Side-chain replacements in a minibinder against a Bursaphelenchus galectin

The target was a galectin from Bursaphelenchus, possibly a single domain of it, and the starting design was a 70-residue minibinder.

Target sequence: MGHNFEYTNPQLPFSLPTAGGLDVNAVIDIRGRLDNRTSEDFVINLSDGDDIALHVKVRFERNRQNIAFNSFEKGKWKKEVTKDVKLHNNDPAHLVVRVTEKGYFILFNGSHLGDFEHRLPAKHIQQFDLMGGIRVESLKLENFPHVEGMRHY

Starting design: MPKFIVISLFPEPNSGGYYYLGLAVDLEGNRYRLYNIDPDGDDPKRVLLIEINSPVVLEVDVSELEFVEQ

Folding the sequences together gives this model.
């Protein structure tokens, strides 16, 4: 049975264990504003140890305005899927990722960017990370596994 | 302060060669992931490390990192 979490104005980087993996209909919903003070992109990762099952990078500076999806498997980046999106610093950003049977359904600012096929099993995902150039106003996690204790450093 | 060794840098595709996924290890053998590492850059002074398979996040001065493999 999945659990729902909501964080208002969380500090970045935000990291959460997902022991037990992500089930179909797990949802990550991020609302905020692009903020180039710390980075020219923002990133989420769904990872299993050194492997990254889903890497989403939102690039909004340096003539690289796009959203990229990839995996990192056995020490190598795999084939990137890139969607051109017109983005600028201080734009609103609303990223939604839903785990599906075949992969990940990804919306950005109301537009379906595409589906990224599972390259690694979602049930093996152990960690969700959110970092980079976004001032997050709301982070909602739906149908997520129970969270083990967190430590702040 | 703990010393961190950056053991691998993996250039991210389509980043023009300026952005890397970094892997680092501290003296106790804990493993960390880094993003947007520019080893030739003149800033940032602070680097964020996210421990692998753990919610531990550390903020360290870039001078606490040693780069040993490329």

The binder lay across the target's strands. At one end, its Phe10 and Leu21 packed against target Phe72 and Trp77, while its Glu12 reached target His55 and Lys57. In the middle, binder Tyr35 and Ile50 rested on target Met131, and binder Arg31 formed a salt bridge with target Asp50. Further along, the backbone of binder residues 51, 53 and 54 hydrogen-bonded to target Gln127, and binder Pro55 touched target Pro17.

All structures and binding effects described here came from a computer model, and none was measured. Each replacement was made in the binder, and each variant was built on and compared with the running best, initially the starting design.

Variant 1. Asn14→Asp, in a binder loop, decreased predicted affinity. The asparagine had packed against target Glu80 and hydrogen-bonded to it. Aspartate has nearly the same shape but is negatively charged and cannot donate that bond, so it may have been a poor neighbor for the glutamate. The variant could not be placed reliably, which left this explanation unchecked.

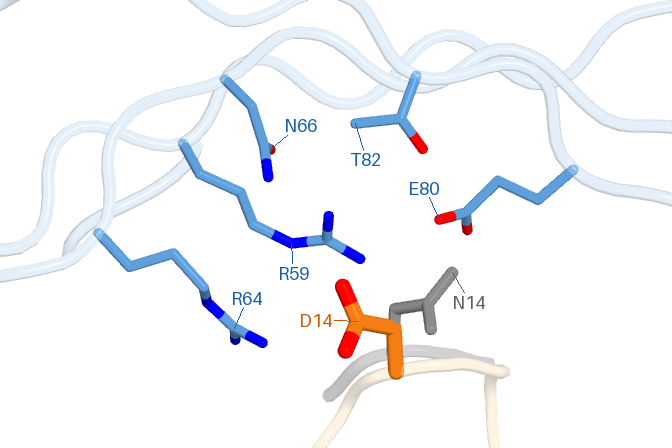
Asn14→Asp near target Arg59, Arg64 and Glu80, with the old side chain gray, the new one orange and target residues blue. Throughout, dashed lines are the polar contacts of just the one model drawn; a bond that most other predictions lack is treated as absent in the text.

Variant 2. With Phe10→Leu, in the same loop, predicted affinity decreased sharply. The ring had lain against target Phe72 and Gly75, while the residue's backbone bonded to target Trp77. Leucine is also hydrophobic, but its branched shape may have fitted this spot poorly. No dependable arrangement of the complex emerged to show how.

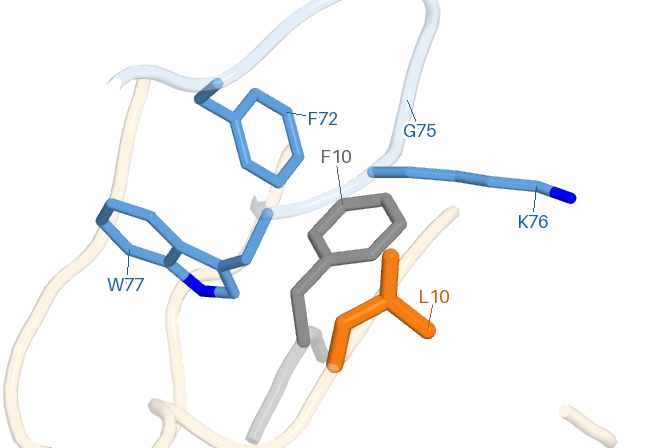
Phe10→Leu beside target Phe72, Gly75 and Trp77.

Variant 3. Arg31→Phe, on the binder's third strand, brought a large decrease in predicted affinity. A neutral ring cannot replace the arginine's salt bridge with target Asp50. Losing that charge pair was a plausible cause, although the variant's position on the target was uncertain.

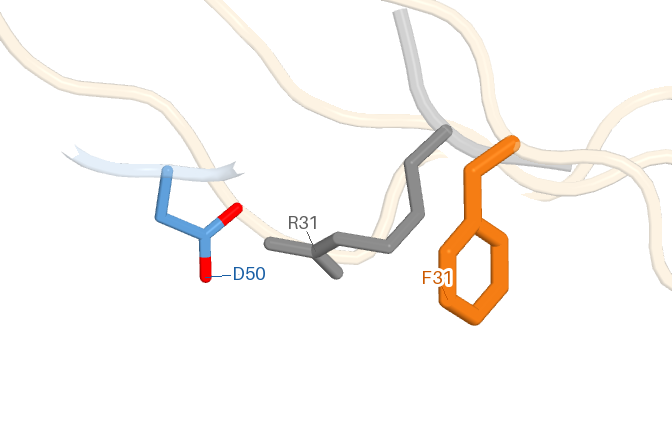
Arg31→Phe next to target Asp50.

Variant 4. Tyr35→Ile, also on the third strand, left predicted affinity about the same. Tyrosine had hydrogen-bonded to target Asn45 and packed on target Val43, His55 and Met131; the shorter isoleucine kept only Met131. Binder Pro55 lost target Pro17, but binder Tyr19 gained contacts with target Ser39 and Arg62, which may have offset the losses. The starting design remained the running best.

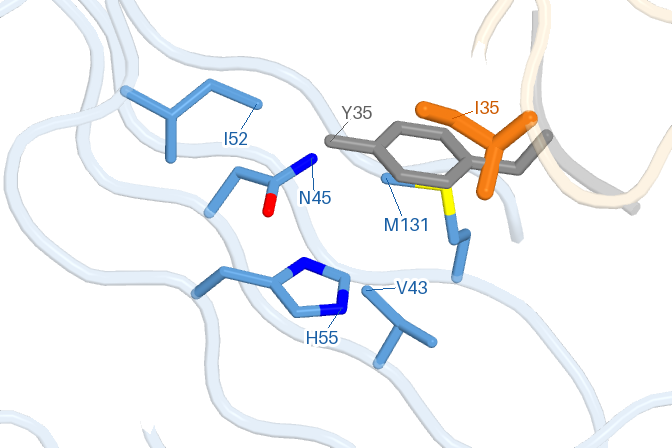
Tyr35→Ile among target Val43, Asn45, His55 and Met131.

Variant 5. Asp43→Lys + Glu51→Arg increased predicted affinity. Binder position 43, in a loop, had no lasting target contact before or after. Position 51, on the fourth strand, kept its backbone bond to target Gln127, and binder Tyr19 gained a hydrogen bond to the backbone of target Ser39. The more positive overall charge may have helped, but the contacts singled out neither replacement. Both were carried forward in the new running best.

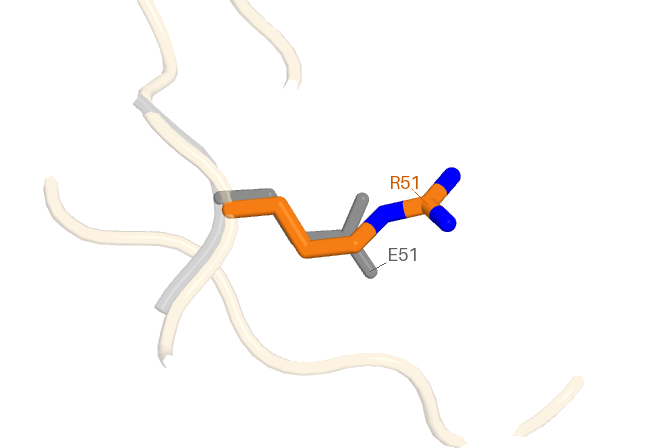
Glu51→Arg, with no target residue close enough to be drawn.

Variant 6. Asn14→Asp, tried on this new background, again decreased predicted affinity. The aspartate gave up the asparagine's contacts with target Glu80 and instead bonded through its backbone to target Arg64. Binder Asn36 also gained a hydrogen bond to target Glu40. The departure from Glu80 was consistent with repulsion between acidic side chains, and no salt bridge to an arginine appeared in return.

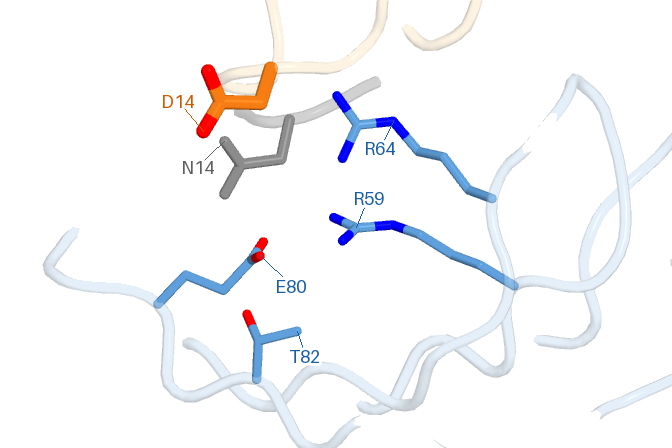
Asn14→Asp with target Arg59, Arg64, Glu80 and Thr82.

Variant 7. Predicted affinity increased greatly with Phe10→Ala. The alanine lost target Gly75 but still touched target Phe72, and it restored the backbone bond to target Trp77, which the running best had lacked. The binder also shifted on the target. Its Asn14 left target Glu80 for a backbone bond to target Arg59, its Glu12 traded packing on target Lys57 for His55, and its Tyr18 reached target Thr38. A methyl group may have let the loop settle in a way that neither phenylalanine nor leucine allowed. This variant became the running best.

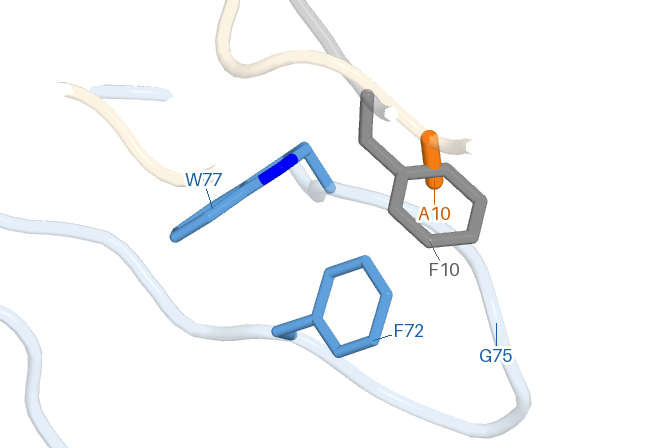
Phe10→Ala beside target Phe72, Gly75 and Trp77.

Variant 8. Pro55→Glu, in the loop after the binder's fourth strand, decreased predicted affinity steeply. Proline had packed on target Pro17 and Gly149. Glutamate put a flexible, charged chain at that nonpolar contact and removed proline's restraint on the backbone. Either could have mattered, and the model found no convincing placement for the variant.

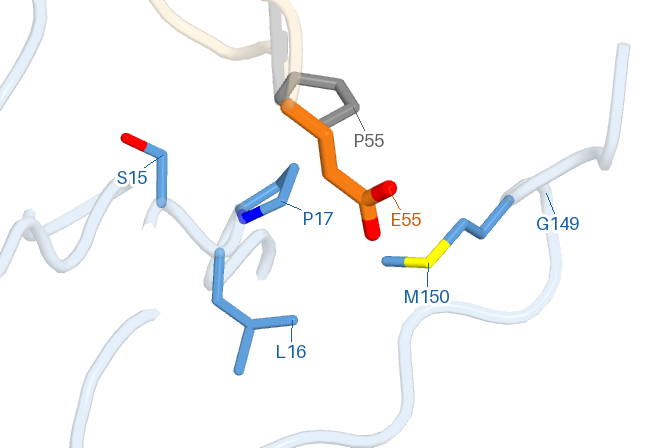
Pro55→Glu near target Ser15, Pro17, Gly149 and Met150.

Variant 9. For Ala10→Gly + Pro55→Ala, the decrease in predicted affinity was large. Glycine removed the methyl group that had touched target Phe72, and alanine removed the ring that had met target Pro17 and Gly149. Both replacements would also tend to loosen their loops. The resulting complex was too uncertain to interpret, and their separate effects were unknown.

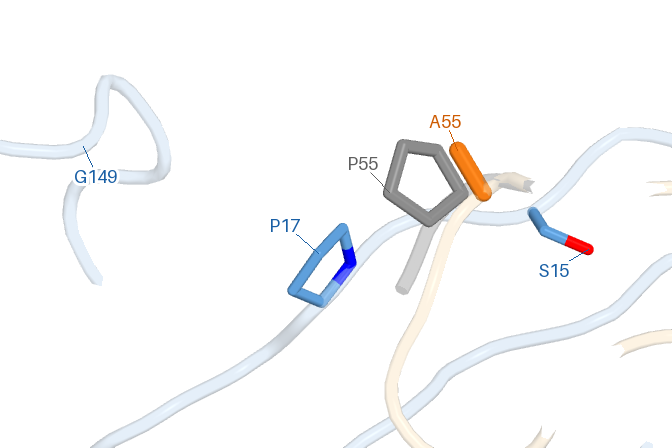
Pro55→Ala near target Ser15, Pro17 and Gly149.

Variant 10. Asn14→Tyr decreased predicted affinity markedly. In the running best, this loop residue bonded through its backbone to target Arg59 and Arg64. Tyrosine kept the Arg64 bond and packed on that arginine, but lost Arg59. Binder Glu12 also stopped packing on target His55, although binder Asn53 gained a bond to target Gln126. The bulky ring probably disturbed the loop's fit by more than the new contacts were worth.

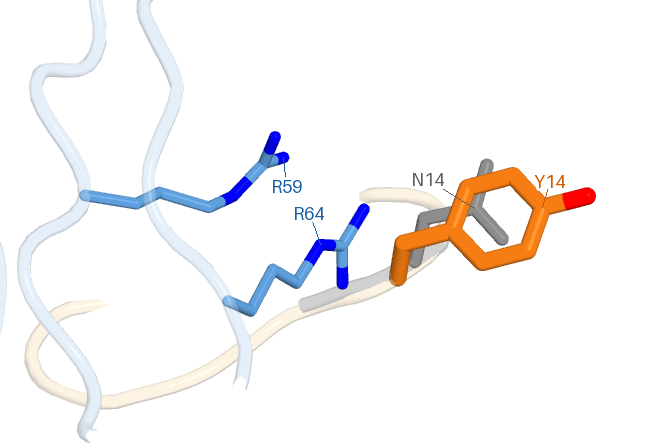
Asn14→Tyr beside target Arg59 and Arg64.

Variant 11. Tyr19→Arg, on the binder's second strand, produced an increase in predicted affinity. Old and new side chains alike only grazed target Lys57, so direct contact did not explain it. Elsewhere, binder Ser15 gained a hydrogen bond to that lysine and binder Ser54 a backbone bond to target Ser15, while binder Tyr18 lost its backbone bond to target Ser39. The benefit may have come from these adjustments. Arg19 joined the running best.

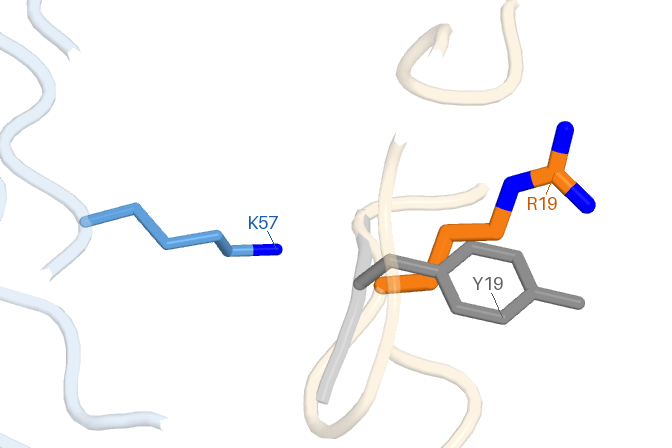
Tyr19→Arg near target Lys57.

Variant 12. Predicted affinity decreased with Ser15→Tyr. The serine, in the binder loop ahead of the second strand, had hydrogen-bonded to target Lys57, whereas tyrosine made a backbone bond to target Arg64. Neighboring binder Asn14 lost its backbone bonds to target Arg59 and Arg64, instead packing on Arg59 and bonding to target Glu80. A small hydroxyl side chain seemed to suit this loop better than a large one.

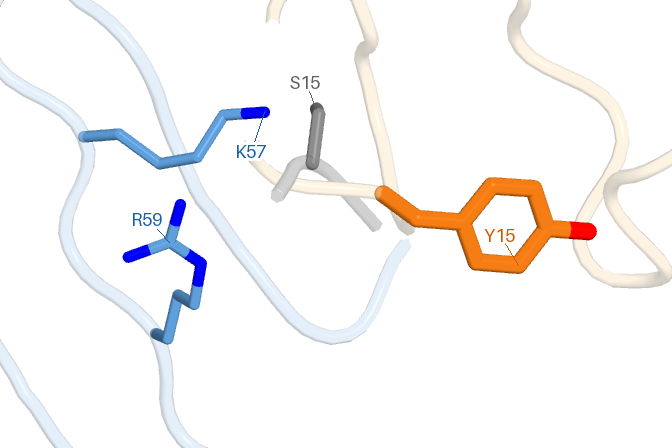
Ser15→Tyr beside target Lys57 and Arg59.

Variant 13. Gly17→Ala, further along that loop, led to a decrease in predicted affinity. Glycine had only brushed target Ser39 and Asp41, and alanine packed on Ser39. Binder Asn53 also picked up target Gln126. However, the flanking binder residues lost backbone bonds, Gly16 to target Lys57 and Tyr18 to target Asp41. Glycine can adopt backbone angles that are costly for other residues, and the loop may have depended on that freedom.

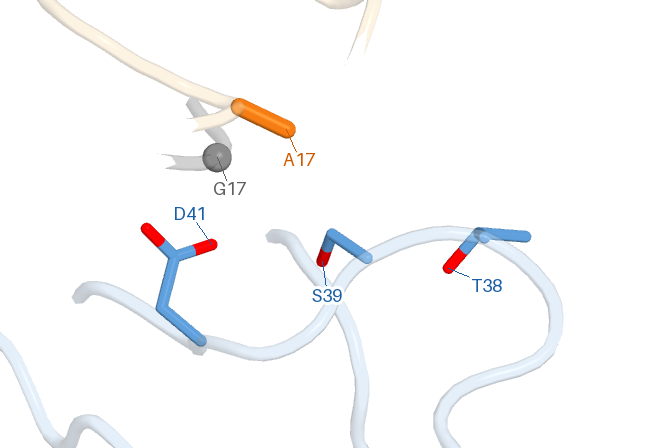
Gly17→Ala near target Thr38, Ser39 and Asp41.

Variant 14. Under Ala10→Val + Tyr20→Glu, predicted affinity decreased heavily. Binder Ala10 had touched target Phe72 and bonded through its backbone to target Trp77, and Tyr20, on the second strand, had packed against both rings. Valine might have crowded this patch, and glutamate offered a charge in place of an aromatic face. No trustworthy placement resulted, and neither replacement could be blamed alone.

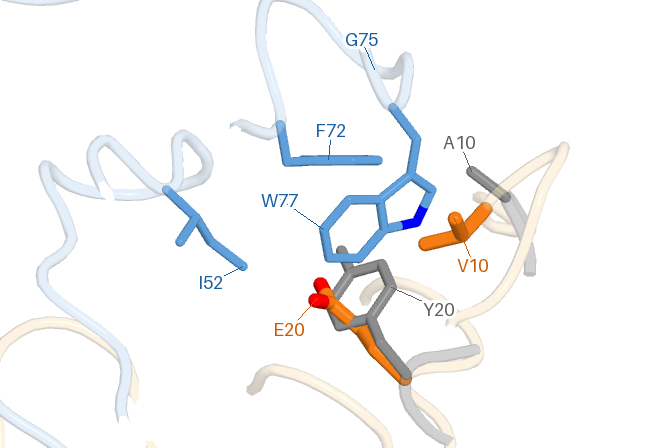
Ala10→Val + Tyr20→Glu, laid onto the earlier design's pose, with target Ile52, Phe72, Gly75 and Trp77.

Variant 15. Gly16→Asp + Tyr35→Leu gave a large decrease in predicted affinity. Binder position 16 exchanged its backbone bond to target Lys57 for a salt bridge with target Arg64. Leucine kept target Met131 but lost the bond to target Asn45. Amid other rearrangements, binder Asn14 lost its bond to target Arg59 and binder Ser15 its bond to Lys57. Since isoleucine at 35 had been tolerated, the loop replacement was the likelier cause, though that earlier test used another side chain and background.

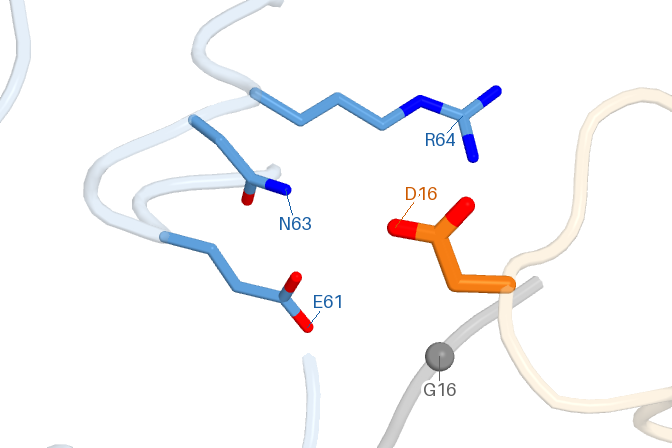
Gly16→Asp near target Glu61, Asn63 and Arg64, with the old binder laid onto the new pose.

Variant 16. Ser15→Tyr + Tyr35→Met decreased predicted affinity substantially. The new tyrosine left target Lys57, bonding to target Asp41 and Arg59 and packing on the latter. Methionine retained target Met131 but not Asn45. Binder Arg19 gained salt bridges with target Asp41 and Glu61, yet binder Ala10 lost its bond to target Trp77 and binder Glu12 lost its hold on target His55. Ser15→Tyr alone had cost less, suggesting that methionine added to the penalty, at least in this combination.

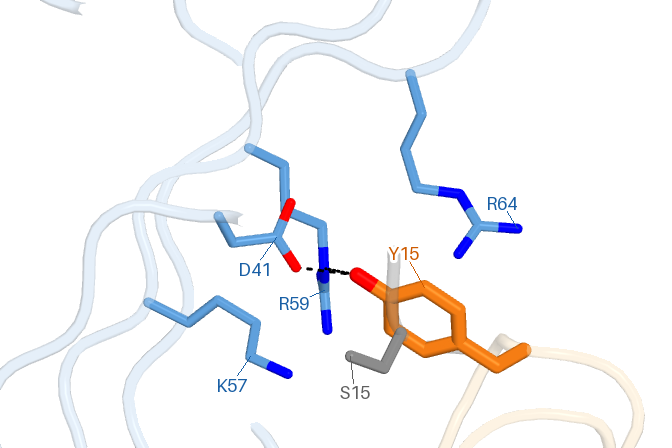
Ser15→Tyr among target Asp41, Lys57, Arg59 and Arg64, with the old binder laid onto the new pose.

Variant 17. Leu23→Phe, on the second strand, caused a large decrease in predicted affinity. Leucine had packed on target Asp50; phenylalanine did so too and also reached target Phe72. Binder Ser54, meanwhile, lost its backbone bond to target Gln127. The larger ring may have nudged the binder out of place, but these contacts did not fully explain so large a change.

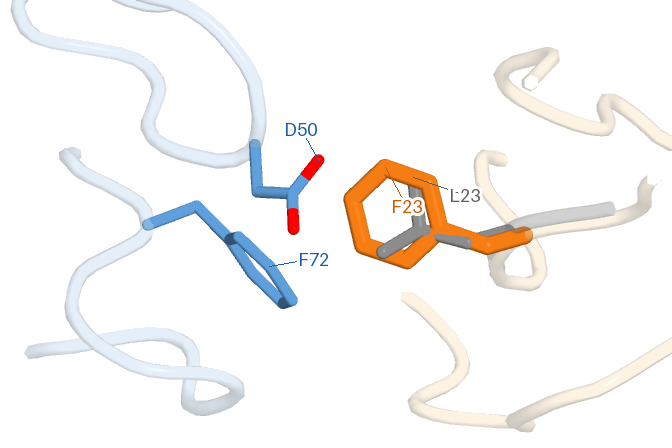
Leu23→Phe beside target Asp50 and Phe72.

The best design overall was variant 11, carrying Phe10→Ala + Tyr19→Arg + Asp43→Lys + Glu51→Arg. Its predicted affinity was far higher than that of the starting design, and its interface was modelled with confidence.

Final design: MPKFIVISLAPEPNSGGYRYLGLAVDLEGNRYRLYNIDPDGDKPKRVLLIRINSPVVLEVDVSELEFVEQ

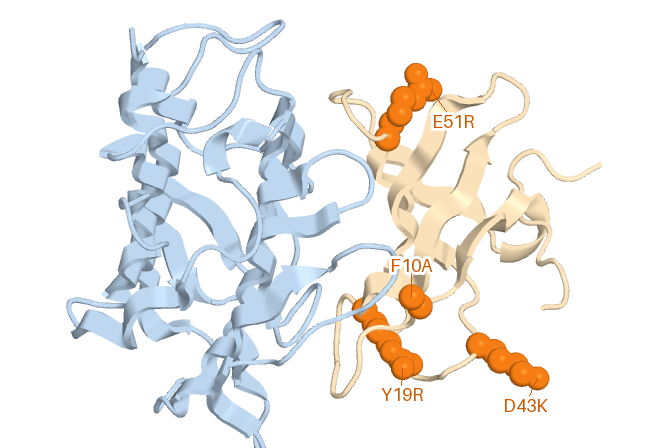
The whole final complex, with the target pale blue, the binder pale orange and the side chains that differ from the start as orange spheres.

The predictions favored a binder whose loop fitted closely along target Trp77, His55, Lys57, Arg59 and Arg64. That meant alanine at binder position 10, a compact, neutral asparagine at 14, serine at 15 and glycine at 17, and probably at 16. Binder Glu12 paired with target Lys57, while aromatic Tyr18 covered target Thr38, Ser39 and Met131, and Tyr20 met target Phe72 and Trp77. None of these last three was tested alone.

Beyond the loop, the predictions favored a positive arginine at binder position 31 facing target Asp50, leucine at 23, and proline at 55 against target Pro17. Binder Arg33 paired with target Asp129, and the backbone of residues 51, 53 and 54 held target Gln127. Position 35 kept a hydrophobic contact with target Met131, with tyrosine and isoleucine faring alike on the starting design. Positive side chains were favored at 19 and, as a pair, at 43 and 51, despite little direct side-chain contact.

The replacements to avoid, by these predictions, were leucine at 10, added bulk at 14, 15, 17 or 23, an acid at 14 or 55, and an aromatic ring in place of Arg31. New contacts often came with lower predicted affinity when existing backbone hydrogen bonds were lost alongside them.